# Varying a minibinder against a Listeria GIY-YIG nuclease family protein

Target, a GIY-YIG nuclease family protein from Listeria: MNKNNRKELIRAYKEKAPDAGVYRFISRESGKFLIDNTMDLKGIANKLAFGVKIGAGNMLPPEMAKEAKQYGIETIDFEILEKVDIKPEMTKADIKEENDLLLSLWLERENL

Starting minibinder: SEVDAAIEAALQEVKDKLGLTEEELEQMREVVFNGGDVAPFRGLPMEKRFDIYVELLQLLRLLRRLRREAAEAAQ

Predicted starting complex, target first:
Amino acid sequence: MNKNNRKELIRAYKEKAPDAGVYRFISRESGKFLIDNTMDLKGIANKLAFGVKIGAGNMLPPEMAKEAKQYGIETIDFEILEKVDIKPEMTKADIKEENDLLLSLWLERENL
Amino acid sequence: SEVDAAIEAALQEVKDKLGLTEEELEQMREVVFNGGDVAPFRGLPMEKRFDIYVELLQLLRLLRRLRREAAEAAQ
């Protein structure tokens, strides 16, 4: 196997890797926020984008759904706080473990 | 193994650096080698928990790198 084939296999692996990271929802009106992690950041962003399109926030976590109902779904922001830096040797379990530690660090930083 | 010994040495350095008890060190060892939960550290002061989580992240990354290098050297 030549070096170019190994490079292409690594690139294909990274393109299929989970979109793992730590994010927050924040209400611009009240300043209430929550921090969580996911193995699918794009999926979370897409859920909010769909809620904005239809004008409903029921797909959001309960505290944010209440904010969306009171102030409008458009007042809820989604922010990626940190992505897991995925390496080729990491299994999905490794990625989740690192993602959970990153969440713990972010929660400590915010006193939650 | 040589990898495990290196990680144990790094764990001892962290214990000395952060002033950990033997129980806290054992809890860190469990996370690093076996994927244990960080919940046992929640009773500690915030600054110590933060330092422990930073060190855990660094140790996990070190363990994975050393295992990869050992596997490559064996080929």
């Amino acid at each position: 196997m030549n070096k170019n084939n190994r490079k292409e296999l690594i690139r294909a692996y990274k393109e299929k890797a989970p979109d793992a990271g730590v994010y927050r929802f924040i209400s611009r009106e009240s300043g209430k926020f929550l921090i969580d992690n996911t193995m699918d950041l794009k999926g979370i962003a897409n859920k909010l984008a769909f809620g904005v399109k239809i004008g409903a926030g029921n797909m959001l976590p309960p505290e944010m759904a209440k904010e969306a109902k009171q102030y409008g779904i458009e007042t809820i922001d989604f922010e990626i706080l940190e992505k897991v830096d995925i390496k080729p040797e990491m299994t999905k379990a490794d990625i989740k473990e690192e993602n959970d530690l990153l969440l713990s660090l972010w929660l400590e930083r915010e006193n939650l | 193994s040589e990898v495990d010994a290196a990680i144990e040495a790094a764990l001892q350095e962290v214990k000395d650096k952060l002033g950990l008890t033997e129980e806290e060190l054992e809890q860190m060892r469990e996370v690093v080698f076996n994927g244990g939960d960080v919940a046992p550290f929640r009773g500690l002061p915030m600054e110590k928990r933060f330092d422990i989580y930073v060190e855990l992240l660094q140790l996990l990354r070190l363990l994975r790198r050393l295992r990869r290098e050992a596997a490559e050297a064996a080929q």

Every structure and outcome here is a model's prediction, and none comes from an experiment.

## V54S

Problem: Does it matter if the binder's fourth helix takes the substitution V54S?

Solution: The change is predicted to be harmless, and the parent stays. Valine and serine both only graze target L105, so this position seems to bury little hydrophobic surface. Binder R68 stops packing against target E89, at no evident cost.

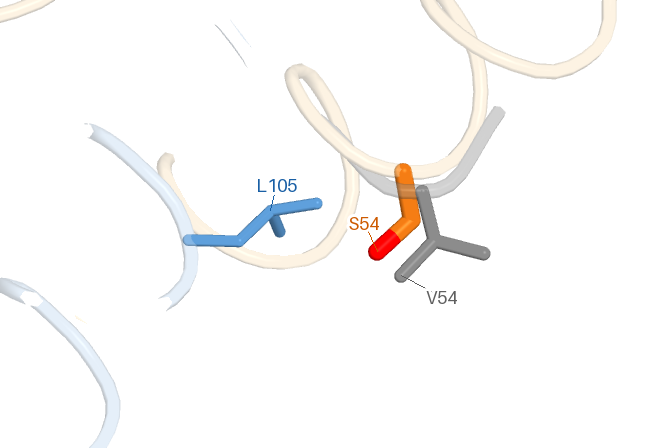
V54S beside target L105, with the old side chain gray, the new one orange and target residues blue. Dashes in these pictures mark polar contacts in a single prediction; the description keeps to bonds found in a majority of the models.

## V31T/F50M/R61K

Problem: How does the binder fare with V31T in helix 2 and F50M/R61K in helix 4?

Solution: It scores far below the parent and cannot be placed reliably. In the parent, V31 skims target E97, F50 rests on target L105, and R61 forms a salt bridge with target E98. Losing the ring or arginine's broad charged tip could matter, but neither is tested alone.

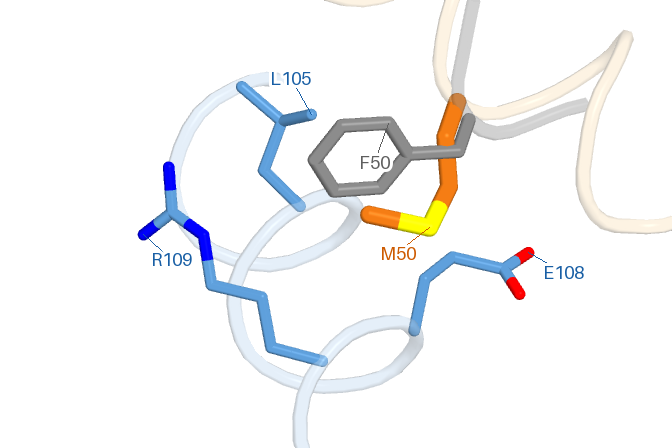
F50M with target L105, E108 and R109.

## Y53S/R61H/R64D

Problem: What follows from Y53S/R61H/R64D, all in helix 4?

Solution: The set is predicted to be very harmful, leaving the binding mode uncertain. The parent's Y53 covers target S104, L105 and E108, while R61 and R64 both pair with target E98. Serine is probably too small to replace the ring, histidine is mostly uncharged, and aspartate brings negative charge to an acidic patch.

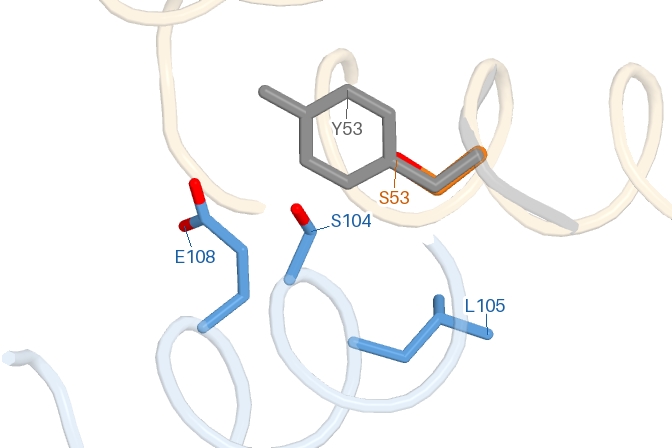
Y53S laid onto the parent's pose, with target S104, L105 and E108.

## M46I/L56F/R68Y

Problem: Where does M46I/L56F/R68Y, spread along helix 4, leave the design?

Solution: It scores level with the parent and is not adopted. I46 rests against target N111, which methionine only brushed, and F56 keeps leucine's contact with target L101. Y68 still lies against target E89 but gives up the salt bridge, while binder R64 gains one with target E97. Gains and losses may cancel.

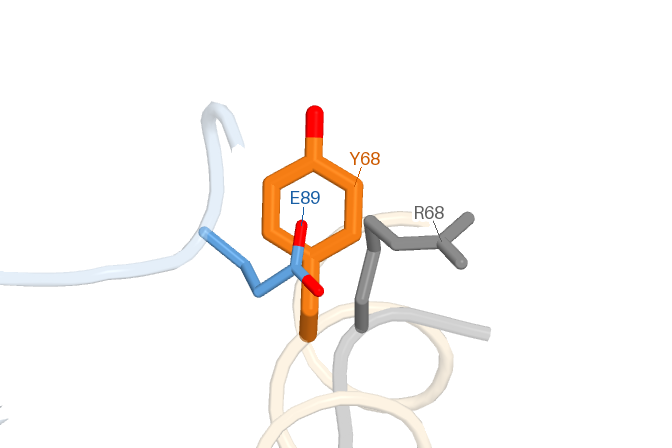
R68Y next to target E89.

## V31Q/G35Y/R64Y

Problem: What happens with V31Q in helix 2, G35Y in a loop and R64Y in helix 4?

Solution: The variant falls far below the parent, with no dependable placement. V31 and G35 sit at the fringe of target E97, where larger side chains might crowd. Tyrosine also cannot reproduce R64's salt bridge to target E98. The cause remains unresolved.

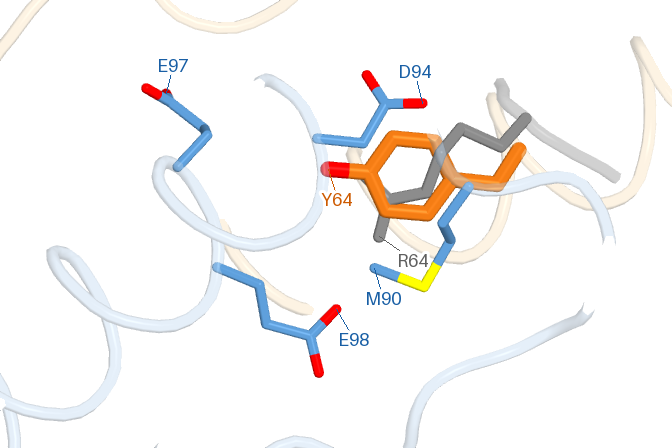
R64Y among target M90, D94, E97 and E98.

## M46S

Problem: What does M46S, near the start of helix 4, do alone?

Solution: It is predicted to be helpful, and the variant becomes the parent. Methionine only brushes target E108 and N111, whereas serine donates a hydrogen bond to E108. A short hydroxyl group appears to suit this polar edge better than a long nonpolar chain.

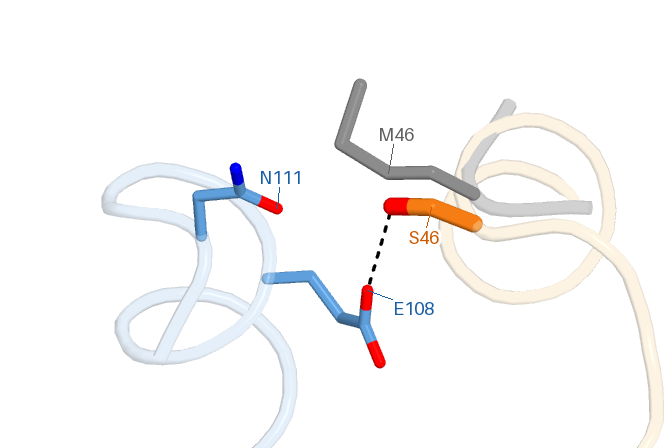
M46S with target E108 and N111.

## S46N/Y53N/L60M

Problem: How does the helix 4 combination S46N/Y53N/L60M compare?

Solution: It scores far below the parent. N46 hydrogen-bonds to the backbone of target E108, and M60 adds target L101 to leucine's contact with E97. N53 retains target L101 and L105 but trades tyrosine's packing against S104 and E108 for a hydrogen bond to E108. Those polar contacts may not repay the lost aromatic surface, though Y53N is not isolated.

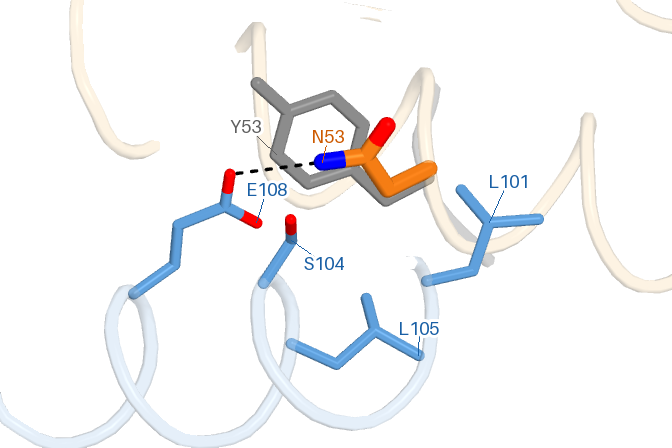
Y53N with target L101, S104, L105 and E108.

## L56M/L57R/R68Q

Problem: What does helix 4 make of L56M/L57R/R68Q?

Solution: The combination is predicted to be very harmful, and the binder sits differently. Position 56 shifts from target L101 to L105. L57 lies against target E98 and L101, whereas R57 meets L101 and hydrogen-bonds to S104. Q68 loses target E89. A charge in the hydrophobic center may drive the rearrangement.

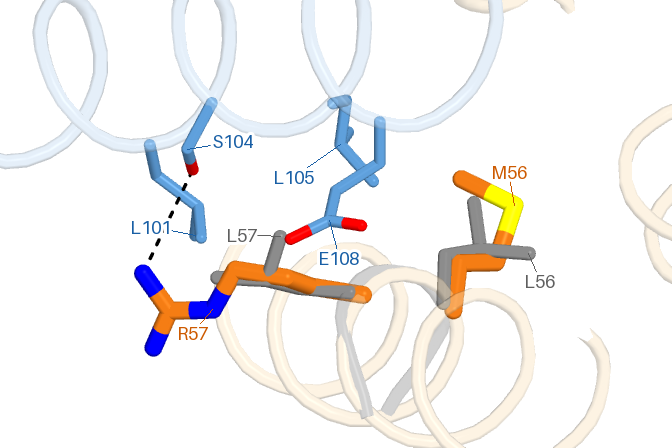
L57R and L56M with target L101, S104, L105 and E108, the parent laid onto the new pose.

## F50L/L57R/L60A

Problem: And if the helix 4 substitutions are F50L/L57R/L60A?

Solution: The variant lands far below the parent, and the model finds no convincing complex. The parent's F50 covers target L105, L57 meets E98 and L101, and L60 meets E97. Shrinking two of these side chains and charging the other plausibly breaks up a continuous nonpolar face.

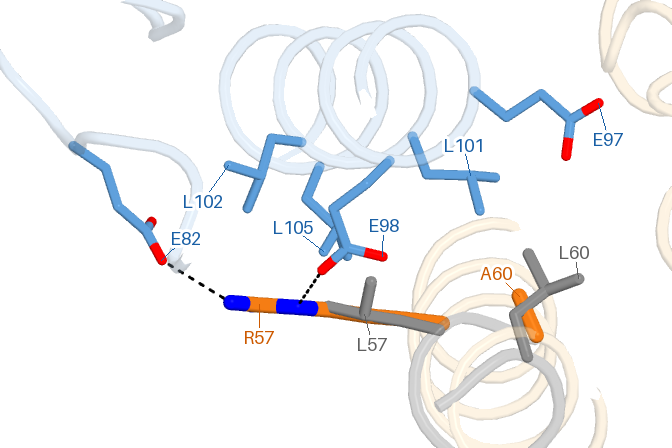
L57R and L60A with target E82, E97, E98, L101, L102 and L105.

## G35Q/Y53T/R61K

Problem: What comes of G35Q in the loop with Y53T/R61K in helix 4?

Solution: Together they are predicted to be very harmful, and the docking becomes uncertain. Glutamine adds bulk near target E97, threonine removes the ring spanning target L101 to E108, and lysine changes the partner of target E98. Small replacements for Y53 keep appearing in poor variants, but always in company.

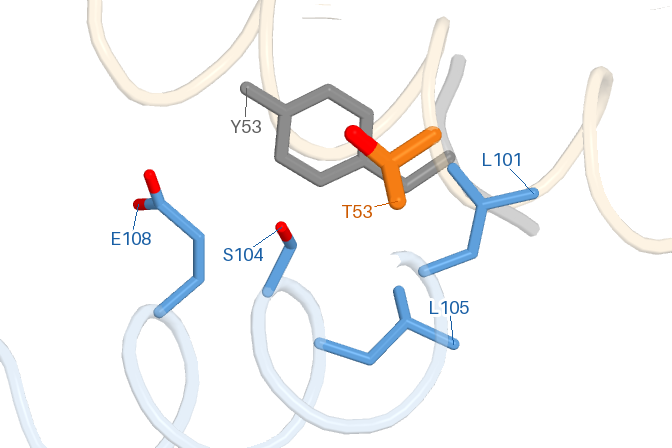
Y53T with target L101, S104, L105 and E108.

## L57A/L60A/R61Y

Problem: How does the design respond to L57A/L60A/R61Y in mid-helix 4?

Solution: It scores far below the parent, without a trustworthy pose. Alanines probably cannot fill the space the leucines occupy against target E97, E98 and L101, and tyrosine lacks the charge that pairs R61 with E98.

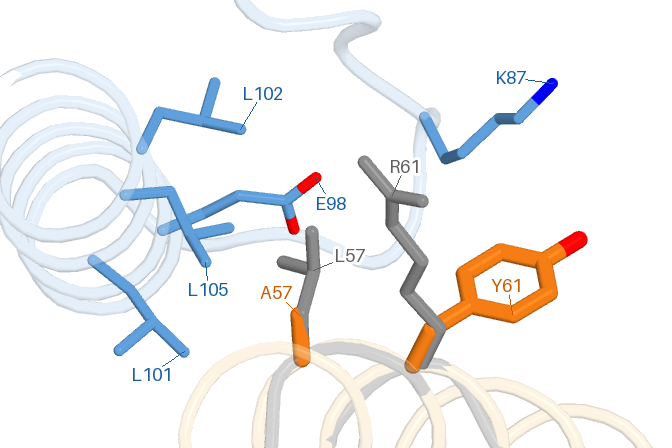
L57A and R61Y laid onto the parent's pose, with target K87, E98, L101, L102 and L105.

## R64L

Problem: What is the effect of R64L alone in helix 4?

Solution: It is predicted to be harmful. Leucine preserves arginine's packing against target M90 and D94 but loses the salt bridge to E98. Because the packing survives, the comparison points to charge as the valuable feature here.

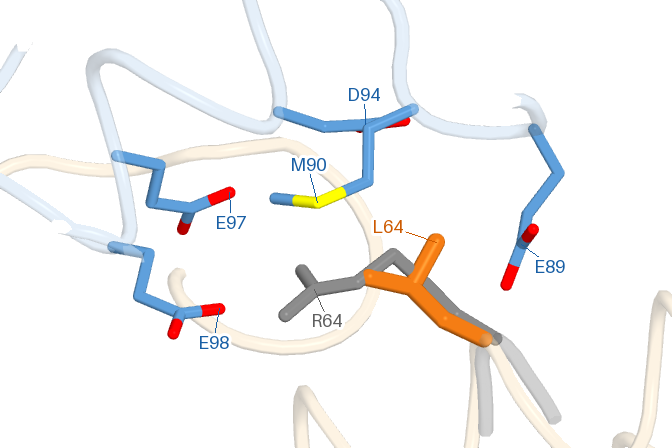
R64L with target E89, M90, D94, E97 and E98.

## E22D

Problem: Does E22D in helix 2 register?

Solution: It is predicted to be harmless, and the parent is kept. Neither acid makes lasting contact with the target. Binder L57 slips off target L101 without a noticeable penalty.

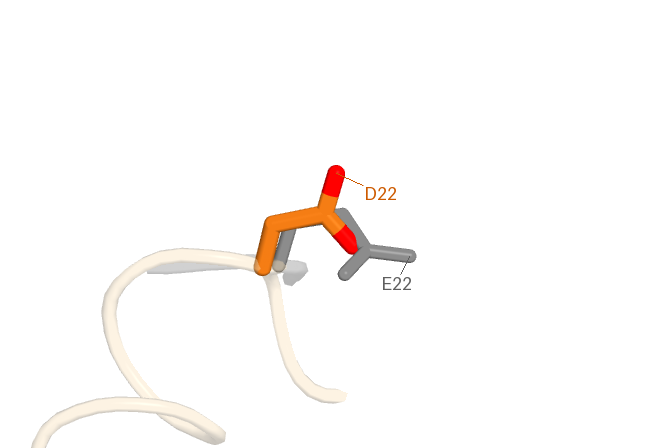
E22D, with no target residue close enough to draw.

## V38I/V54S/L56I

Problem: What about V38I in helix 3 with V54S/L56I in helix 4?

Solution: This variant scores above the parent and replaces it. V38 only grazes target L101 and S104, while the longer I38 settles against L101. I56 keeps its hold on L101, and S54 stays marginal beside target L105. Binder F50 gains target E108 as Y53 loses L101. V54S made no difference earlier, so the isoleucines may be improving the fit, but their shares cannot be separated.

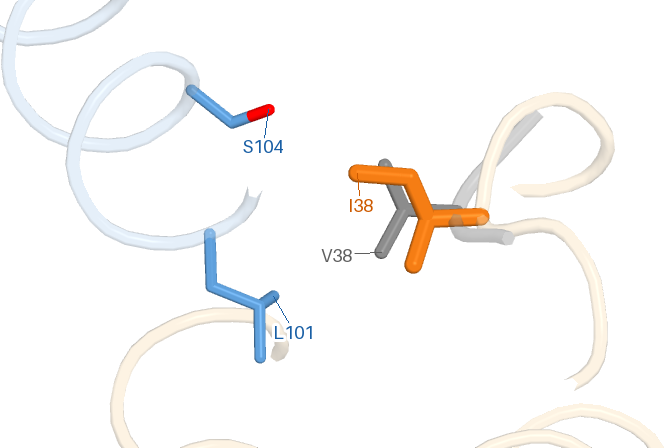
V38I with target L101 and S104.

## K48L

Problem: How does K48L in helix 4 turn out?

Solution: It is predicted to be harmful. Neither side chain steadily touches the target, and binder R68 stops packing against target E89. That same loss cost nothing with V54S, so the contacts do not explain this result.

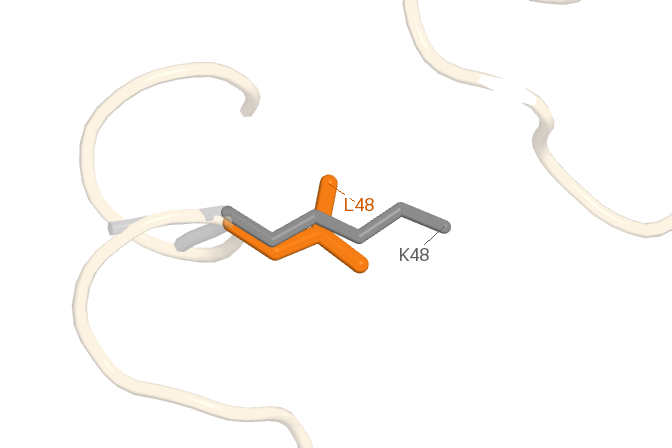
K48L, with no target residue within drawing range.

## I7V

Problem: Does I7V in helix 1 change anything?

Solution: The variant scores about the same as the parent, which stays. Position 7 lies away from the interface with either residue. Binder R64 picks up a salt bridge to target E97, evidently not enough for a gain.

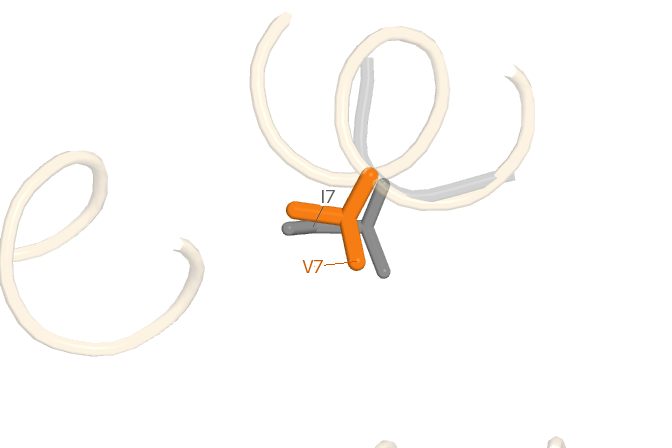
I7V, with the parent laid onto the new pose and no target residue nearby.

## E26D/V31S/R68Y

Problem: What results from E26D/V31S in helix 2 with R68Y in helix 4?

Solution: The set is predicted to be helpful and gives a new parent. Position 26 stays off the target, and S31 gives up valine's faint touch on target E97. Y68 exchanges a salt bridge with target E89 for packing against both P88 and E89, and proline is a good partner for an aromatic ring.

Binder R64 adds salt bridges to target D94 and E97 and a hydrogen bond to the D94 backbone, while I38 leaves L101 and L60 leaves E97. The richer network may explain the gain. R68Y also appeared in a variant that scored level, so it cannot take the credit alone.

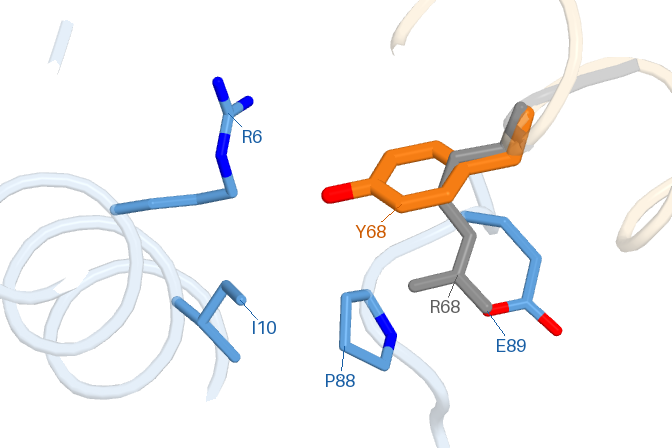
R68Y with target R6, I10, P88 and E89, the previous parent laid onto the new pose.

## S54T

Problem: What does S54T in helix 4 do?

Solution: It is predicted to be harmless and is not carried forward. Threonine, like serine and valine, only skims target L105, suggesting a position tolerant of small side chains.

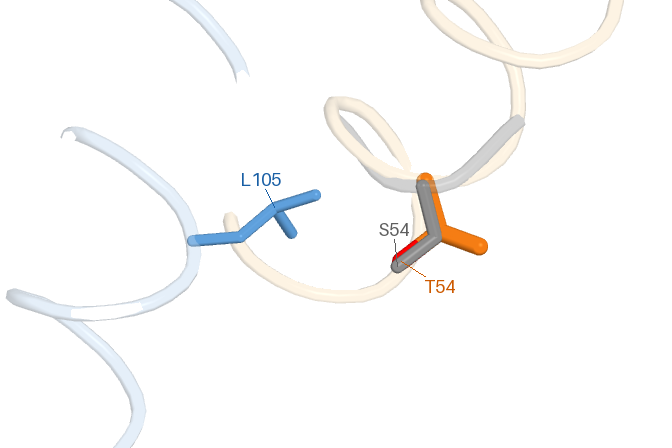
S54T beside target L105.

## What the target asks of a binder

The best design carries E26D/V31S/V38I/M46S/V54S/L56I/R68Y. It scores far above the start, and its interface is predicted with confidence.

Final sequence: SEVDAAIEAALQEVKDKLGLTEEELDQMRESVFNGGDIAPFRGLPSEKRFDIYSEILQLLRLLRRLRYEAAEAAQ

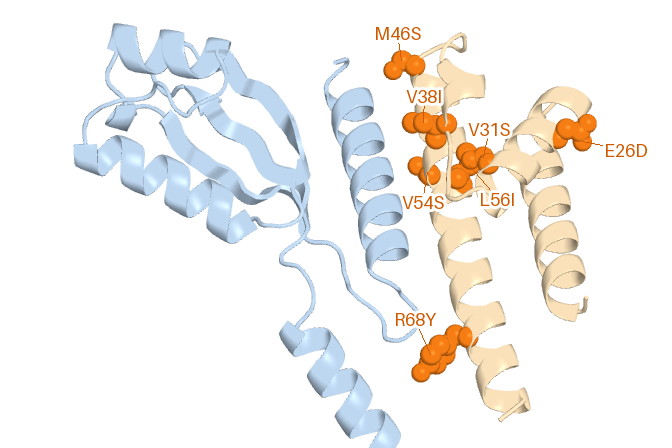
The final complex, with the target pale blue, the binder pale orange and side chains that differ from the start as orange spheres.

The predictions favor one binder helix with a hydrophobic middle and polar groups on either side. In the middle, aromatic F50 and Y53 cover target L105 and E108, and aliphatic I56 and L57 meet target L101. At one end, binder S46 hydrogen-bonds to target E108 and R49 pairs with its charge. Toward the other, R61 and R64 engage the target's acidic patch of D94, E97 and E98, and Y68 lies against the target loop at P88 and E89.

Single substitutions give the clearest evidence, favoring serine over methionine at binder position 46, arginine over leucine at 64 and, for unclear reasons, lysine over leucine at 48. Combined substitutions argue more tentatively against shrinking F50, Y53 or L60, making L57 small or charged, and replacing R61, even with lysine.